# Shaping a minibinder against phosphoribosylaminoimidazole carboxylase

Target, from *Treponema denticola* phosphoribosylaminoimidazole carboxylase: MRPLVIILMGSSSDMGHAEKIASELKTFGIEYAIRIGSAHKTAEHVVSMLKEYEALDRPKLYITIAGRSNALSGFVDGFVKGATIACPPPSDSFAGADIYSSLRMPSGISPALVLEPKNAALLAARIFSLYDKEIADSVKSYMESNAQKIIEDDSKLKR

Starting binder, 74 residues: GRFESLSPENQRRFVELFKSYYNRFAKDMGKPEIDDDRAREIAAAYIDALGLSIKLAEEAEARALAVLAFQDLN

This is the structural model for those sequences.
């Protein structure tokens, strides 16, 4: 069964952030969908799309992008059976304190928090690698490539 | 409203699920628990304000709404 990542952003203004995640997912060969929905402003729309995705017989993971209160990650994680990763866009709202809304979750609600969009995609890839060999191979290749780059950069300084 | 258009059985089941999740969150986070009347009031207000279609007392919907309401109110 091919894994699917649903990237759900609270506003189209976060499209650039979503596209960074999607581009990295593509490098791991992971299919994705980019969607828009707000927990407060369009709750029925979000519920409807979550029901549709949850009905798919595929491994699934949700990556949420919402600034300010970041209510979207808790709402999605409370609804779905799979994993949720909160990847909020950069913000200095409340002197950066808005990130705590993604950290302070009640018992039984467990979205992960990953600030860098490429690392959110990497975490999704690492989760799927537990049972998908092709994705596991791609994660291994990614890590080997990073290690090789460092060794090569060091070798240039020795001379 | 939308909540009151549900059958009395579905209203009761949804309020029970909503209250259960809300109070679990409240207890774990050191916040006030709510009684049946308050739970019904909050659940009905959120269902109506958010325009949610609740046909059955589904656990996933009650859980998600409880998370949202708890975070908004605390």
């Amino acid at each position: 069964m091919r894994p699917l990542v649903i990237i759900l952003m609270g506003s189209s203004s976060d499209m650039g952030h979503a596209e960074k995640i999607a581009s990295e997912l593509k490098t791991f060969g992971i299919e994705y969908a980019i969607r828009i929905g707000s927990a407060h402003k369009t709750a029925e729309h979000v519920v409807s799309m979550l029901k549709e995705y949850e009905a798919l017989d595929r491994p699934k993971l949700y990556i949420t992008i919402a600034g300010r209160s970041n209510a979207l990650s808790g709402f999605v994680d409370g609804f779905v059976k799979g994993a949720t990763i909160a990847c909020p866009p950069p913000s200095d709202s409340f002197a950066g304190a808005d990130i705590y809304s993604s950290l302070r979750m009640p018992s039984g609600i467990s979205p992960a928090l990953v600030l860098e969009p490429k690392n959110a995609a990497l975490l999704a890839a690492r989760i799927f690698s537990l049972y998908d060999k092709e994705i596991a191979d791609s994660v291994k290749s990614y890590m080997e490539s990073n290690a090789q780059k460092i060794i090569e950069d060091d070798s240039k300084l020795k001379r | 409203g939308r909540f009151e258009s549900l059958s009395p059985e579905n209203q009761r089941r949804f309020v029970e699920l909503f209250k259960s999740y809300y109070n679990r969150f409240a207890k774990d986070m050191g916040k006030p628990e709510i009684d049946d009347d308050r739970a019904r009031e909050i659940a009905a207000a959120y269902i109506d304000a958010l325009g949610l279609s609740i046909k059955l007392a589904e656990e996933a919907e009650a859980r998600a709404l409880a998370v949202l309401a708890f975070q908004d109110l605390n």

The target site combines a helical face with neighbouring loops. Its helices offer nonpolar A43, V47, F75 and F79 alongside charged E44 and K51, while its loops supply H40, M105, P106, S107 and I109. All structures and outcomes here are model predictions, so experiments might show something different.

Replacements always refer to the binder. Each mutant is made from, and compared with, the running best, initially the starting design.

## M29D/F70D

What happens when helices 1 and 3 each receive an aspartate? M29D/F70D is predicted to bind more weakly. Both original side chains rest against target P106, and the mutant has no reliable placement. Charges probably suit this nonpolar ring poorly, though either replacement could be responsible.

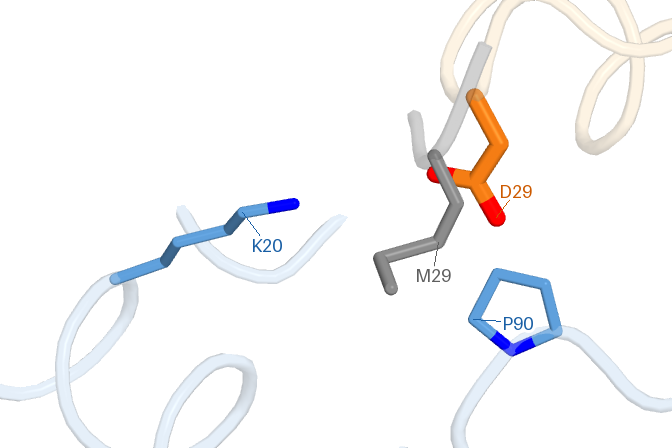
M29D near target K20 and P90, with the old binder overlaid on the new pose (old side chain gray, new orange, target blue). In every panel, a dashed line is a polar contact in that particular model; some don't hold up in repeat predictions, and the text doesn't count them.

## E61Q/A64L

How does helix 3 take E61Q/A64L? The modelled interaction gets weaker. Binder E61 originally forms a salt bridge with target K51, and binder A64 nestles against target F75 and F79. The new pose is uncertain, but leucine may be too bulky beside those rings.

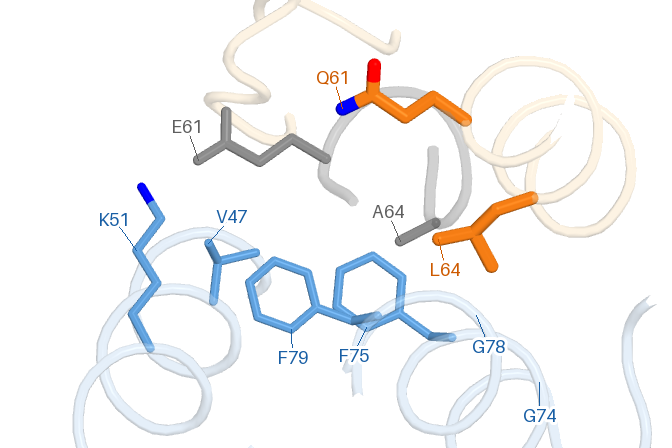
E61Q/A64L with target V47, K51, F75 and F79.

## G51H/V67Y

What do the larger side chains of G51H/V67Y do? Together they are predicted to be neutral, and neither is kept. Binder loop position 51 only grazes target E44 either way. In helix 3, tyrosine retains valine's contacts with target G74 and I109 and also reaches M105 and P106. Shifts elsewhere, including lost packing between binder E61 and target K51, may offset this.

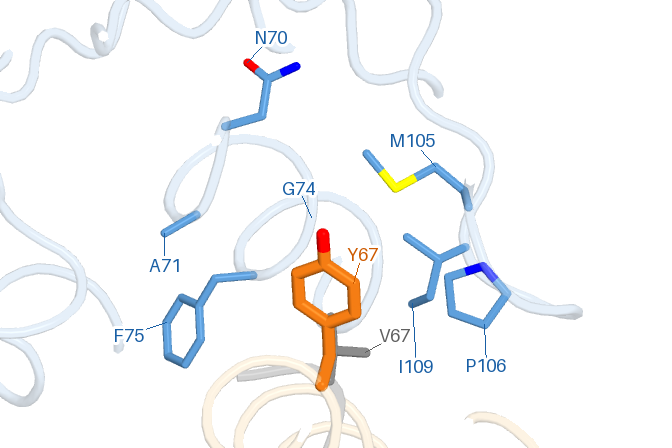
V67Y among target G74, M105, P106 and I109.

## R24Q/L50G

How does R24Q/L50G fare? It is predicted to bind more tightly and becomes the running best. Position 24, in binder helix 1, stays marginal to target S107. In helix 2, leucine's packing against target H40 and A43 gives way to backbone-to-backbone hydrogen bonds from glycine to target A43 and E44. Binder L52 also gains target V47. Removing the side chain plausibly lets the backbones approach, although L50G is not tested alone.

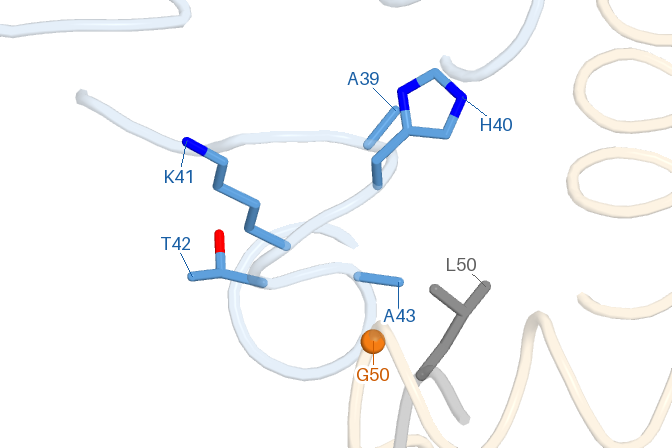
L50G beside target A39 through A43.

## M29S/L52H/V67Y

What follows from M29S/L52H/V67Y? Predicted binding is far weaker. In the running best, binder M29 meets target M105 and P106, binder loop residue L52 covers target A43, E44 and V47, and binder V67 touches target G74 and I109. The mutant cannot be placed reliably. Since V67Y is tolerated alongside G51H, suspicion falls on the other replacements, both more polar than the originals.

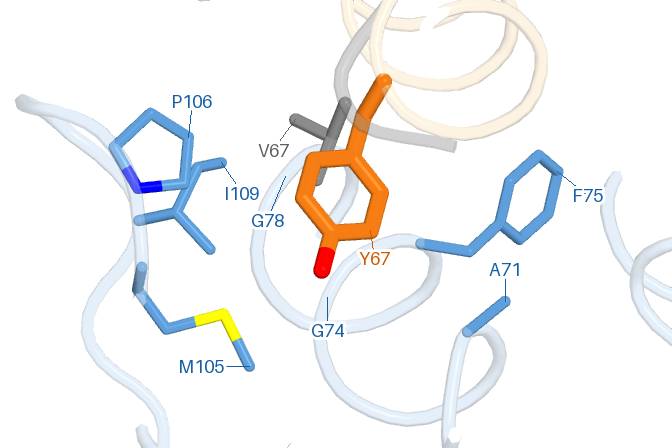
V67Y with target G74, F75, P106 and I109.

## G50N/V67S

Does G50N/V67S change the interaction? The pair is predicted to be strongly deleterious. No dependable pose remains to show glycine's backbone bonds to target A43 and E44, or a substitute for valine's contacts with target G74 and I109. Asparagine may obstruct the close approach, while serine offers less nonpolar surface.

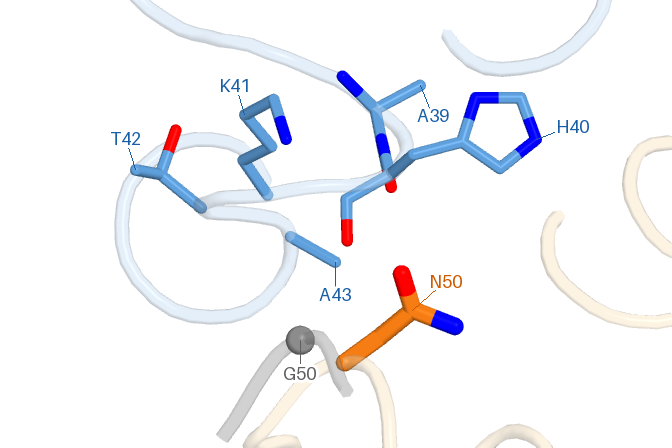
G50N beside target A39 through A43.

## L52H/V67L

Where does L52H/V67L lead? The modelled interaction gets much weaker. The new contacts are unresolved, but histidine may be a poor substitute for leucine over target A43 and V47. At binder position 67, leucine preserves valine's nonpolar character, though its different shape could matter against target G74 and I109.

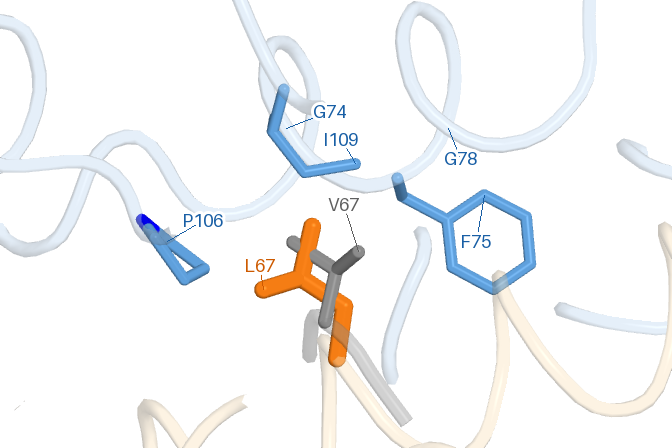
V67L near target G74, F75, P106 and I109.

## G51Y/L52R/V67Q

What is the effect of G51Y/L52R/V67Q? This mutant is predicted to bind far more weakly. Binder G51 has little direct contact to lose, whereas L52 and V67 cover nonpolar surface around target V47 and I109, respectively. Arginine and glutamine probably suit those patches poorly, although the pose is too uncertain to confirm it.

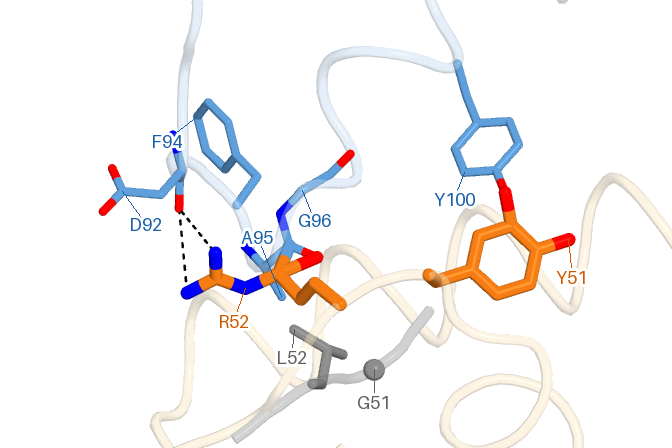
G51Y/L52R near target D92, F94 and Y100, with the old binder overlaid on the new pose.

## S53K/R63M

How does the binder respond to S53K/R63M? Its predicted binding weakens sharply. Binder loop residue S53 hydrogen-bonds to target E44, and R63 in helix 3 donates a hydrogen bond to the backbone of target G78. The mutant finds no convincing arrangement. Methionine's side chain cannot replace arginine's bond, and lysine may fit poorly despite complementing the glutamate's charge.

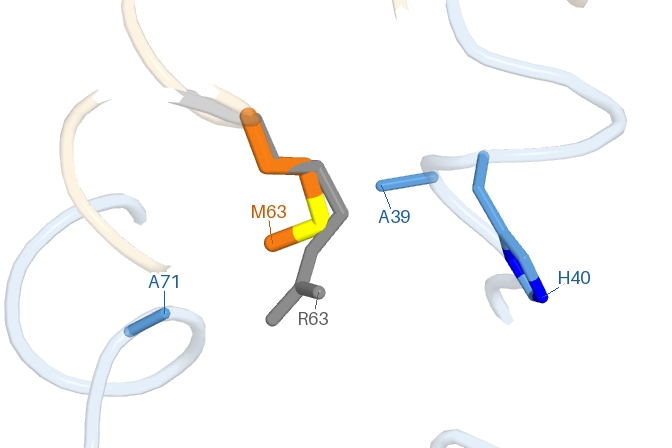
R63M near target A39, H40 and A71, with the old binder superimposed on the new pose.

## L52Y/D72N

What comes of L52Y/D72N? The combination is predicted to be highly deleterious. Beforehand, binder L52 lies against target A43, E44 and V47, and D72 in helix 3 hydrogen-bonds to target H40. Afterwards, the docking is uncertain. Tyrosine may crowd the leucine site, and neutral asparagine may partner the histidine less well.

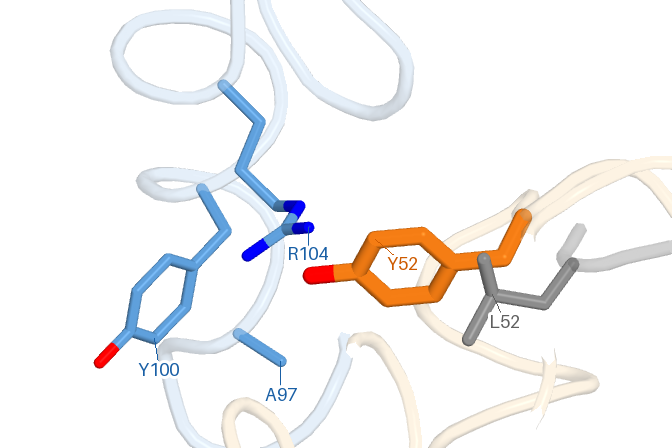
L52Y near target A97, Y100 and R104, with the old binder overlaid on the new pose.

## E58D/Q71M

Does E58D/Q71M change the interaction? The modelled interaction gets stronger, and both replacements join the running best. Binder loop residue E58, paired with target K51 at the start, has no stable partner by this stage, and aspartate restores that salt bridge. In helix 3, methionine gives up glutamine's hydrogen bond to the target S101 backbone, keeps target M105 and adds target A71. Charge pairing, nonpolar contact or both could explain the gain.

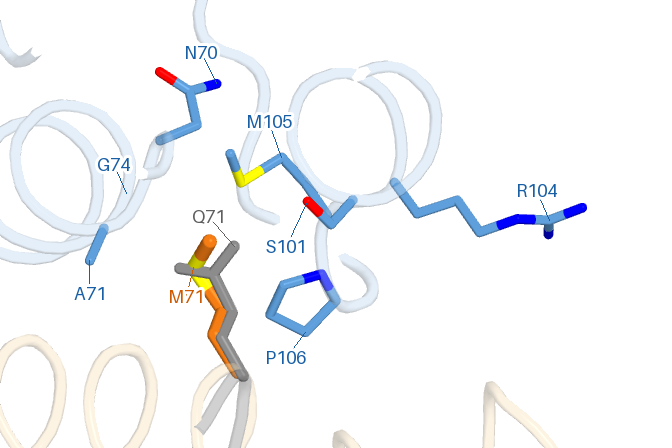
Q71M among target A71, S101, M105 and P106.

## I42L/E59P

What about I42L/E59P, in helices 2 and 3? Predicted binding is essentially unchanged, so the running best stands. Neither position consistently touches the target before or after. New contacts appear elsewhere, including binder L65 with target F75, without an evident benefit.

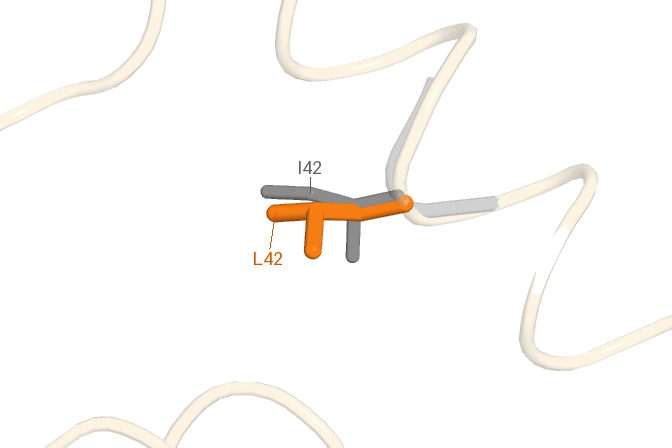
I42L, with no target residue close enough to draw.

## Y46F/G50L/L56E

How does Y46F/G50L/L56E compare? It is predicted to bind more weakly. Binder position 46 in helix 2 loses a glancing contact with target H40, and loop position 56 remains unengaged. Restoring L50 trades the backbone bonds for packing against target H40 and A43, and binder L52 loses target V47. This reverses changes seen with R24Q/L50G, supporting the inference that glycine suits position 50.

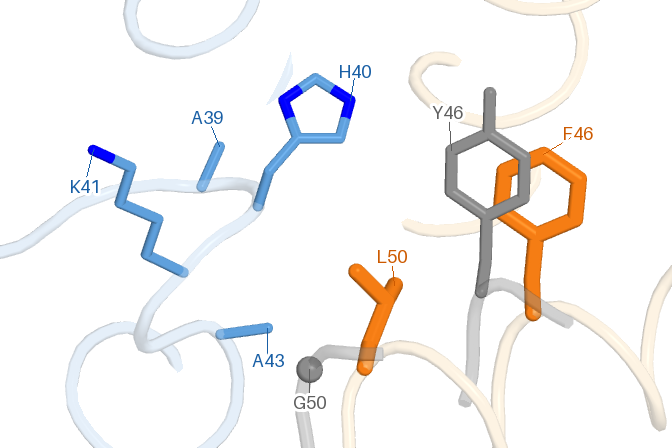
Y46F/G50L with target A39, H40, K41 and A43.

## E4A/M29D/E61T

What results from E4A/M29D/E61T? The set is predicted to be beneficial and is carried forward. Binder loop position 4 has no lasting target contact either way. Binder D29 loses methionine's contacts with target M105 and P106. Binder T61 gives up glutamate's packing against target V47 and salt bridge to K51, merely brushing those residues and F79. These contacts do not explain the gain. The result does suggest that F70D and A64L are the likelier liabilities in the earlier pairs, although the backgrounds differ.

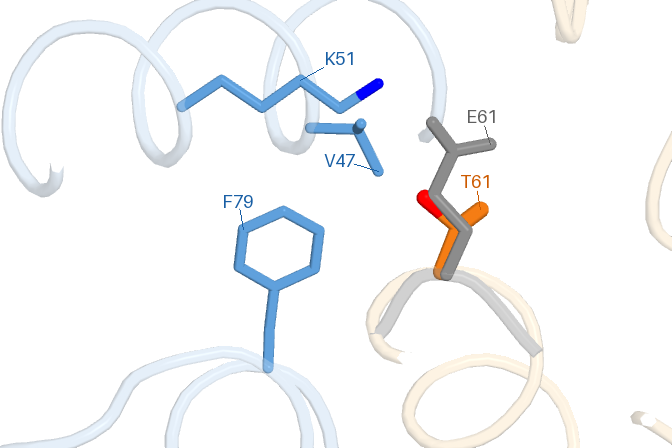
E61T with target V47, K51 and F79.

## F25I/G50Q

What does F25I/G50Q do? The modelled interaction becomes far weaker. Binder F25 in helix 1 normally leans on target P106, while binder G50 bonds to the backbone of target A43 and E44. The mutant's placement is unreliable. Isoleucine may match proline less well than a flat aromatic ring does, and glutamine may hold the backbones apart.

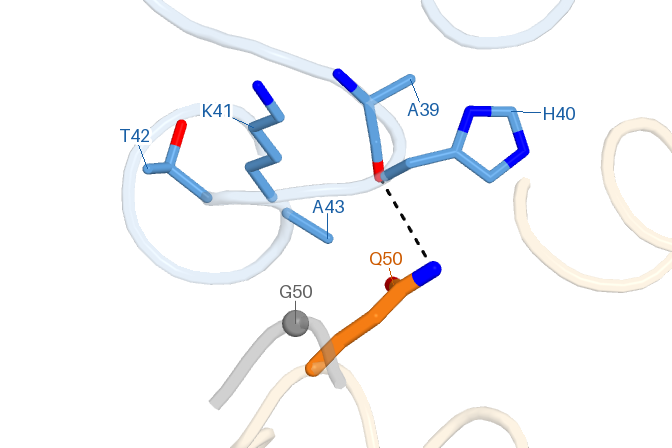
G50Q beside target A39 through A43.

## E4A/R24Q/M29D/L50G/E58D/E61T/Q71M

The best design overall carries these replacements: GRFASLSPENQRRFVELFKSYYNQFAKDDGKPEIDDDRAREIAAAYIDAGGLSIKLADEATARALAVLAFMDLN

It is predicted to bind far more tightly than the starting design, with moderate confidence in the modelled interface.

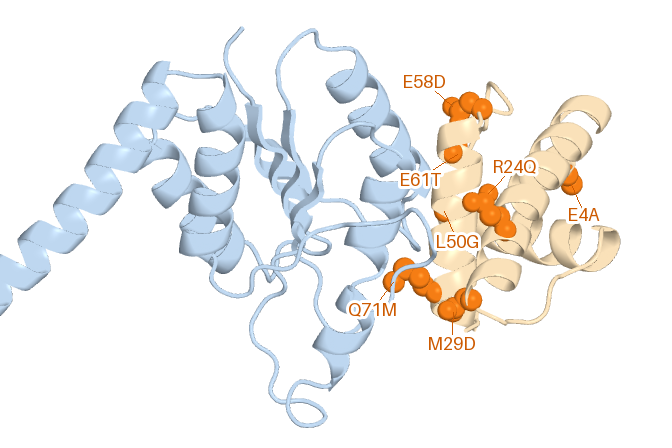
The final complex, with the target pale blue, the binder pale orange and side chains that differ from the start as orange spheres.

## What this target wants from a binder

The predictions favor a close backbone approach to target A43 and E44, with glycine at binder position 50, leucine at 52 reaching target V47, and a hydrogen-bonding serine at 53.

They also favor a nonpolar face on binder helix 3. Small A60 and A64 meet the target's F75 and F79 patch, V67 and L68 extend that face, and M71 reaches target A71 and M105. Aromatic binder residues F25 and F70 cover target P106. Polar links complete the interface, from binder D28 to target S107, binder D58 to target K51, binder R63 to the target G78 backbone, and binder D72 to target H40. The original contacts at binder positions 29 and 61 appear dispensable.

The predictions disfavor designs with larger residues at binder position 50, aromatic or charged ones at 52, or polar serine or glutamine at 67. Added bulk at 64, charge at 70 and loss of F25, S53, R63 or D72 also warrant caution. Because every mutant combines replacements, each of these single-position preferences remains an inference.